A glutamate on one of the target's helices sits among a tryptophan, an arginine and a lysine, all from the CDR3 loop of our starting nanobody. The target is a DUF2996 domain-containing protein from Anthocerotibacteraceae. Every structure and binding effect we will see is computed, and none is measured.

Here is the target: MTAERPPKKVAPVVNLPEFLSSDLGPALTNAMQGAGARDLQLSLGNDNLKAEWDLGREDYTFILYFDEETVEGRKTLVSSRQGKGEISEMFMPPERGFVKVDSATMVELLMLKFTTTLSWLTKPVVAVKGTP

And here is the starting nanobody: QVQLQESGGGLVQPGGSLRLSCAASGSFSDDTVVGWYRQVPGKERELVATIDGEGNPIFADSARGRFTISRGNAKNTVYLQMNNLKPEDTAVYYCWSRLRGNPSSKTWGQGTQVTVSS

This is the structural model for those sequences.
């Protein structure tokens, strides 16, 4: 873990497919694999990024939609397990005033949801050191 | 200034396979994302697949399960293996690369035609 990312800069406008394929996707892949995502597959639609993992077992899925086809616009997260039901929720709504709308922040929030709220991924190393 | 050159396109029957190559004039760094877009005349370019410096791929939904992408070891080359090709895969395929975190570093190849026809 590094707390010393380069200084925050106002990112230039980037088309969504490029942001997803070159920034968000690679960072998310690295984080999810480190948290135990088996058989992780990332894929892109026109306005979304989809992740699927634990295939043939739990079949976990999420899709992050970019409703305005912009990185800083409204986003919807849809998640499901074994193709059963969907949970749809707002993700990083603009009115919440997030300081940064970038790939690092999105990965942090997604990983918090999947390691803690849903427990579909393993929390990294903190609780597994056996007996303290 | 990195230049990209595609090769391996051609005419193939439905169900067939092709392997596209993208060769760079210089080294792809560990921070370089390389990928493929395709364009059908009259439509916008669409992503097919990318691969990052650590070898992690990302696929468009239309390519998932049928295509694979890999990095060459001895050369600054990325390959797109396309299997079970369908007529809707007919397009000009462009190699594309960019440094992570630096969208102004984007560059495109010249394109190679893939035609899937019975």
């Amino acid at each position: 873990m590094t707390a010393e990312r380069p200084p925050k800069k106002v990112a230039p406008v980037v088309n969504l497919p490029e942001f997803l394929s070159s920034d968000l996707g690679p960072a998310l892949t690295n984080a999810m694999q480190g948290a135990g995502a088996r058989d992780l597959q990332l894929s892109l639609g026109n306005d979304n990024l989809k992740a699927e993992w634990d295939l043939g077992r739990e079949d976990y899925t999420f899709i992050l939609y970019f409703d305005e086809e912009t990185v800083e616009g409204r986003k919807t997260l849809v998640s499901s397990r074994q193709g059963k039901g969907e949970i749809s929720e707002m993700f990083m709504p603009p009115e919440r005033g997030f300081v940064k709308v970038d790939s690092a922040t999105m990965v942090e929030l997604l990983m918090l949801k999947f390691t803690t709220t849903l427990s579909w991924l393993t929390k990294p190393v903190v609780a597994v050191k056996g007996t303290p | 200034q990195v230049q990209l050159q595609e090769s391996g396109g051609g005419l193939v029957q439905p169900g067939g396979s092709l392997r596209l190559s993208c060769a760079a004039s210089g080294s792809f760094s560990d921070d370089t994302v390389v990928g493929w877009y395709r364009q059908v005349p009259g439509k916008e370019r669409e992503l097919v697949a990318t691969i990052d410096g650590e070898g992690n791929p990302i696929f468009a939904d239309s390519a998932r399960g049928r295509f694979t992408i890999s990095r060459g070891n001895a050369k600054n080359t990325v390959y797109l293996q396309m299997n079970n090709l369908k007529p809707e895969d007919t397009a000009v395929y462009y190699c594309w690369s960019r440094l992570r975190g630096n969208p102004s570093s984007k560059t495109w190849g010249q394109g190679t035609q893939v035609t899937v026809s019975s």

Numbering runs sequentially along each chain, with no antibody scheme, and substitutions are always in the binder.

The glutamate is target E18, and its binder partners are W96, R98 and K106. Nearby, CDR2 lies against a helical surface and pairs its backbone with a target strand at L42 and L44. We compare each variant with the current lead, initially this starting design.

## Variant 1: F59->L and K106->L

The short version for F59->L with K106->L: likely much worse binding. In CDR2, F59 hydrogen-bonds to target L42 and L44, backbone to backbone, which leucine could also do in principle. In CDR3, K106 forms a salt bridge with target E18, which leucine cannot. That charge is a reasonable suspect, but no reliable complex emerges, so we cannot see the new contacts. We keep the starting design.

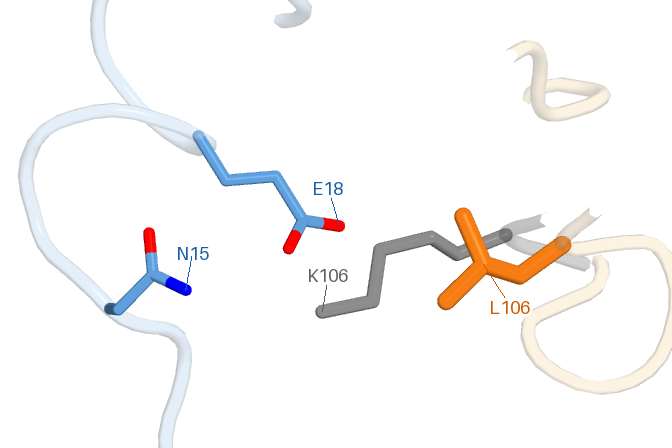
K106->L laid onto the earlier pose near target N15 and E18, with the old side chain gray, the new one orange and target residues blue. Here and below, any dashes link polar atoms that lie close in one sampled model; the discussion ignores those that don't recur across predictions.

## Variant 2: D52->N and G101->S

Note that D52->N with G101->S is expected to weaken the complex greatly. In the lead, CDR2's D52 rests against target P26, and the backbone of CDR3's G101 hydrogen-bonds to target D23. Asparagine removes a charge and serine restricts the backbone, but the variant's placement is too uncertain to show whether either matters.

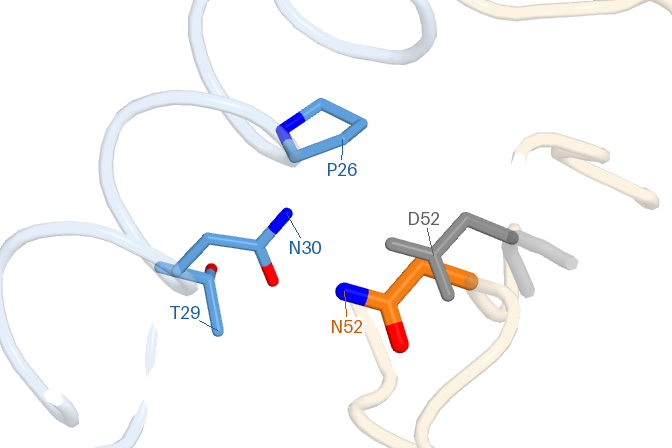
D52->N beside target P26, T29 and N30.

## Variant 3: T50->S and I58->V

The T50->S, I58->V variant shows far poorer predicted binding. Both positions are in CDR2: T50 touches target S21, while I58 nestles among target S21, G25, L42 and L44, where helix meets strand. Each substitution removes a methyl group, perhaps leaving this patch underfilled, though we have no dependable structure to check.

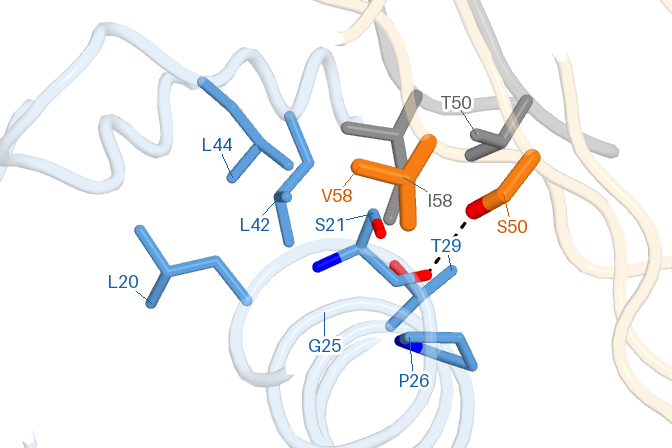
I58->V and T50->S with target S21, G25, L42, L44 and their neighbors.

## Variant 4: T50->F and W96->R

Following T50->F and W96->R, the binder is predicted to hold the target much more weakly. Phenylalanine may crowd target S21, where the small threonine fits. Arginine offers target E18 a complementary charge but gives up the broad ring that W96 lays against it. The model cannot place this variant with confidence, so both explanations are inferences.

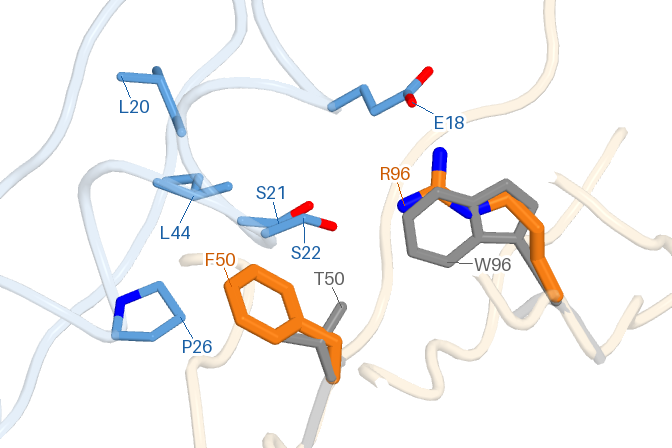
W96->R and T50->F laid onto the earlier pose, near target E18, S21 and S22.

## Variant 5: R100->S and P103->I

With the current lead as the baseline, R100->S and P103->I sharply lower predicted affinity. Within CDR3, R100 only grazes target S22, D23 and P26, while P103 leans on target V14. Isoleucine is hydrophobic enough for that neighbor but lacks proline's rigidity. A loosened loop, or less positive charge near target D23, could explain why no convincing complex forms.

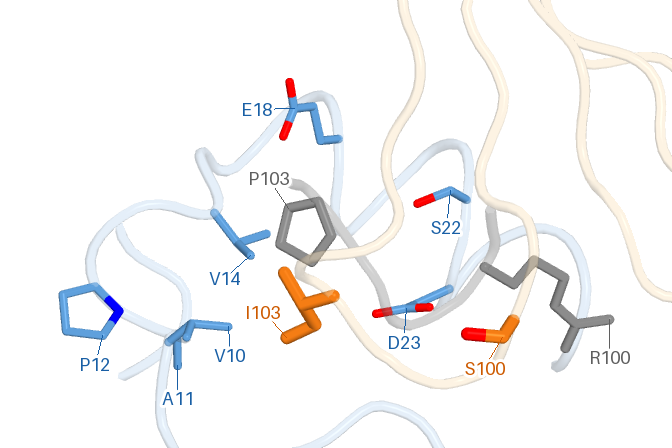
P103->I and R100->S with target residues including V14, S22 and D23.

## Variant 6: D52->A and K106->V

For D52->A with K106->V, the short version is that binding is likely much worse. Alanine trims the side chain touching target P26, and valine cannot maintain the salt bridge to target E18. Again we get no trustworthy arrangement, and we cannot separate the two effects.

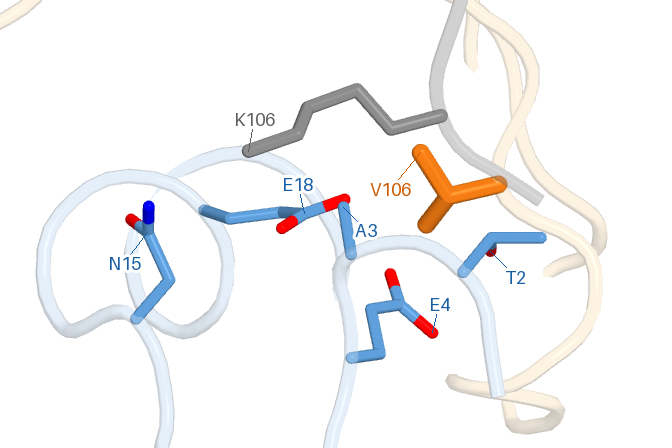
K106->V with target T2, A3, E4, N15 and E18.

## Variant 7: I58->V and G101->Y

I58->V together with G101->Y is expected to leave a much weaker complex. Valine has less reach toward target L42 and L44, and tyrosine adds a large ring where glycine's backbone meets target D23. The new contacts are unresolved. We have seen I58->V fare badly with another partner, which raises suspicion without isolating it.

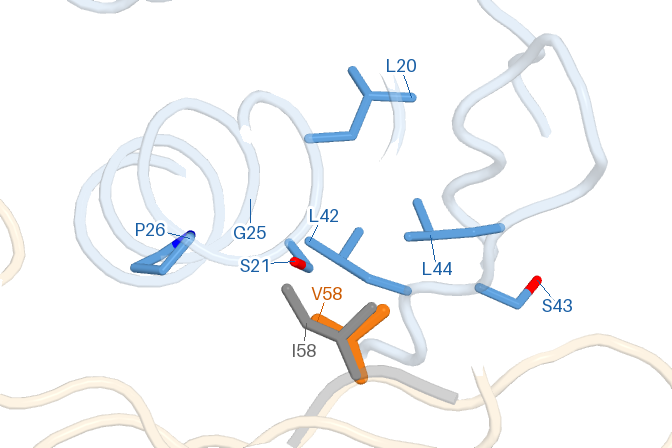
I58->V laid onto the earlier pose, among target residues including S21, G25, L42 and L44.

## Variant 8: R100->L and K106->E

The variant with R100->L and K106->E shows much poorer binding in the prediction. Leucine removes a positive charge on the fringe of target D23, and glutamate puts a negative one where lysine pairs with target E18. Repulsion is plausible, although there is no credible model of the complex to inspect. The starting design is still our lead.

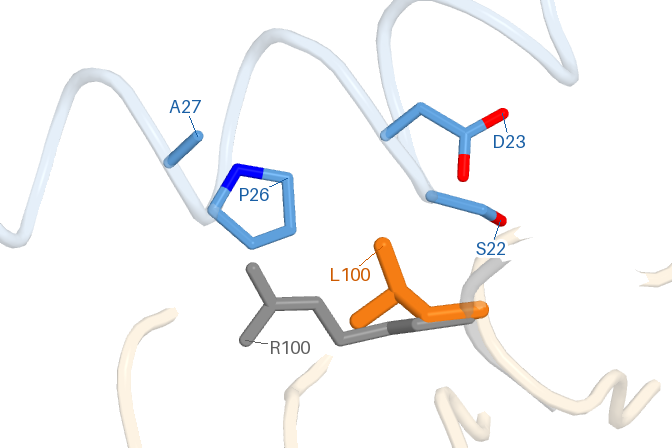
R100->L laid onto the earlier pose beside target S22, D23, P26 and A27.

## Variant 9: V33->I and E54->K

After V33->I and E54->K, the binder is predicted to bind more strongly. In CDR1, valine touches target S22, and the longer isoleucine also reaches target P26, while binder D52 loses its contact with that proline. In CDR2, E54 only brushes target N30, whereas lysine, a long and flexible donor, hydrogen-bonds to it. Either gain could contribute, and we carry both substitutions into a new lead.

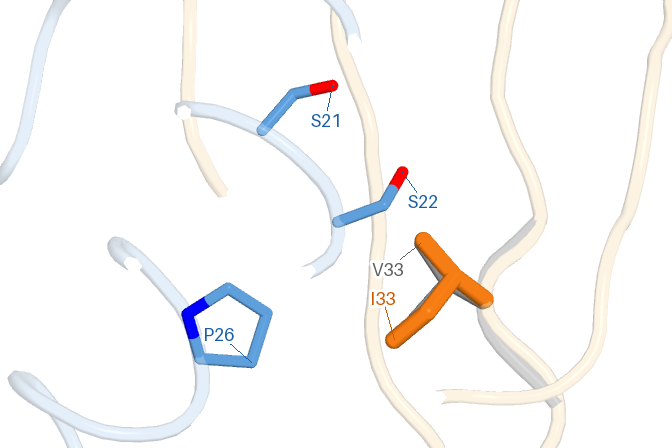
V33->I near target S21, S22 and P26, with the old binder laid onto the new pose.

## Variant 10: I58->V and W96->G

Against this new baseline, I58->V and W96->G cut predicted affinity steeply. Valine shrinks the side chain wedged between the target's helix and strand, and glycine removes the whole ring resting on target E18. Lost packing at both ends of the site is a plausible cause, but the binder's position is too doubtful to confirm it.

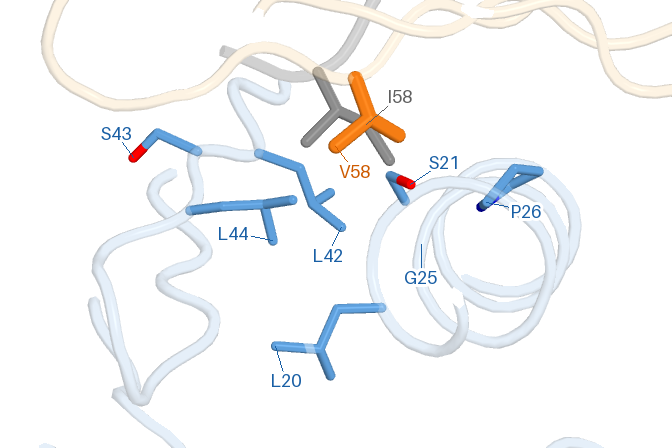
I58->V with target S21, G25, L42, L44 and surrounding residues.

## Variant 11: P57->G and R98->F

In short, P57->G with R98->F likely means far worse binding. CDR2's P57 scarcely meets target L42, though glycine could loosen the backbone next to I58. R98 lies against target E18 and S22 and forms salt bridges with target E18 and D23. Phenylalanine supplies bulk without the charge that this acidic patch seems to want. No well-defined complex results, and the lead stays.

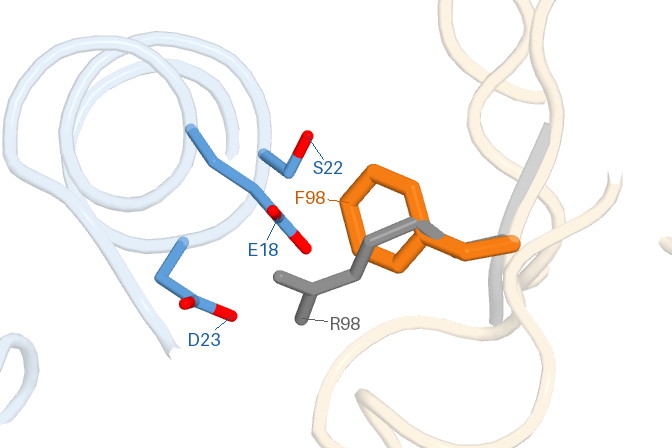
R98->F laid onto the earlier pose beside target E18, S22 and D23.

## Variant 12: T32->Y and S105->A

Note that T32->Y with S105->A is expected to strengthen the complex. Neither position, in CDR1 and CDR3 respectively, touches the target consistently before or after, and binder G101 actually loses its backbone hydrogen bond to target D23. The contacts do not explain this gain; an effect on loop shape is only a guess. Both substitutions join the lead.

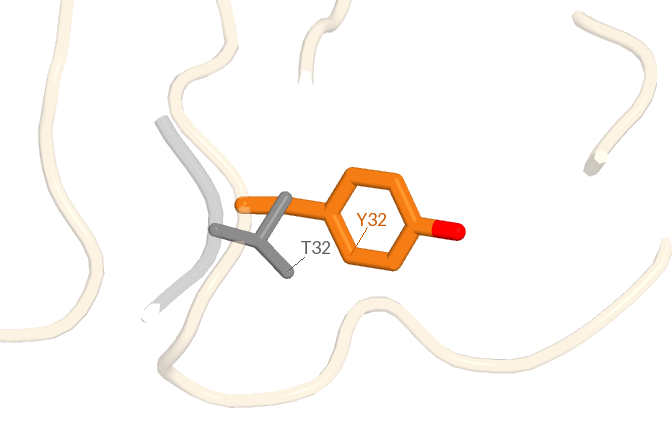
T32->Y, with no target residue close enough to be drawn.

## Variant 13: F59->M and G101->D

The F59->M, G101->D variant shows better predicted binding. In the current lead, F59 retains its backbone pairing only with target L44, and methionine restores the pairing with target L42 as well. Perhaps its flexible side chain lets the strands settle together. Position 101 has no lasting target contact as either glycine or aspartate, so glycine is evidently not required in this background. Framework residue L47 slips off target S21, and this variant becomes the lead.

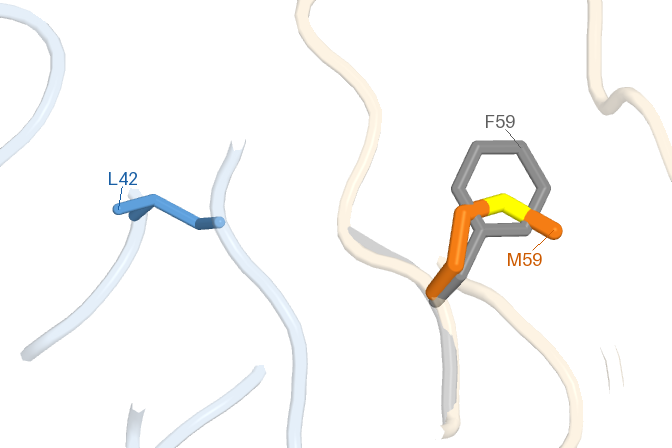
F59->M beside target L42.

## Variant 14: I33->V and W96->R

Following I33->V and W96->R, predicted binding is far weaker. Valine keeps target S22 but no longer reaches target P26. Arginine trades tryptophan's packing for a salt bridge with target E18 and a hydrogen bond to target S22. Meanwhile, binder K106 loses its own bridge to that glutamate, and binder P103 leaves target V14. Arginine may be displacing its CDR3 neighbors, although the reversion at 33 could share the blame. An attractive new salt bridge has to be weighed against everything lost around it.

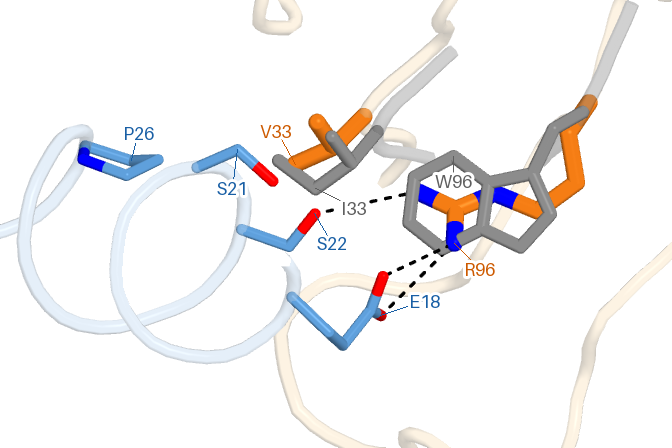
I33->V and W96->R with target E18, S21, S22 and P26.

## Variant 15: I58->L and K106->L

Relative to the current lead, I58->L and K106->L lower predicted affinity substantially. Leucine matches isoleucine's size but branches differently, so it may fit less well among target S21, G25, L42 and L44. At 106, it again removes the charge paired with target E18. With no reliable structure, we cannot divide the loss between them.

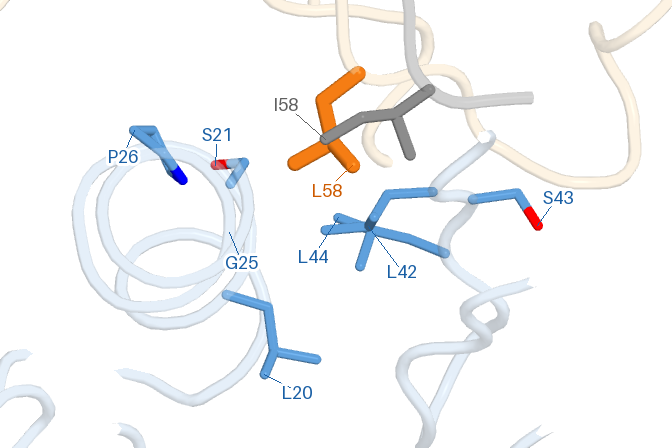
I58->L among target residues including S21, G25, L42 and L44.

## What this target wants

The best design is variant 13, which carries T32->Y, V33->I, E54->K, F59->M, G101->D and S105->A. Its interface is confidently modelled, and it is predicted to bind far better than the start.

Here is its sequence: QVQLQESGGGLVQPGGSLRLSCAASGSFSDDYIVGWYRQVPGKERELVATIDGKGNPIMADSARGRFTISRGNAKNTVYLQMNNLKPEDTAVYYCWSRLRDNPSAKTWGQGTQVTVSS

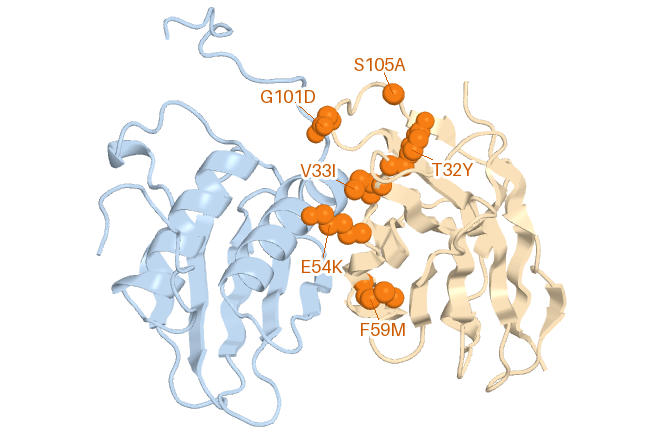
The whole final complex, with the target pale blue, the binder pale orange and side chains that differ from the start as orange spheres.

Our substitutions all come in pairs, so the lessons for single positions are inferences. At target E18 and D23, the predictions favor positive charge from binder R98 and K106, with the aromatic W96 beside them and P103 against target V14. Along the helix, they favor a small T50 at target S21, a hydrophobic I33 long enough to reach target P26, and hydrogen-bonding K54 and N56 at target N30 and Q33.

At the strand, they favor isoleucine at binder 58 and backbone pairing from M59 and D61 to target L42 and L44, with framework R64 forming a salt bridge to target E52. The changes they argue against are removing or reversing the charges at 98 and 106, replacing W96 even with a complementary charge, and shrinking or reshaping I58.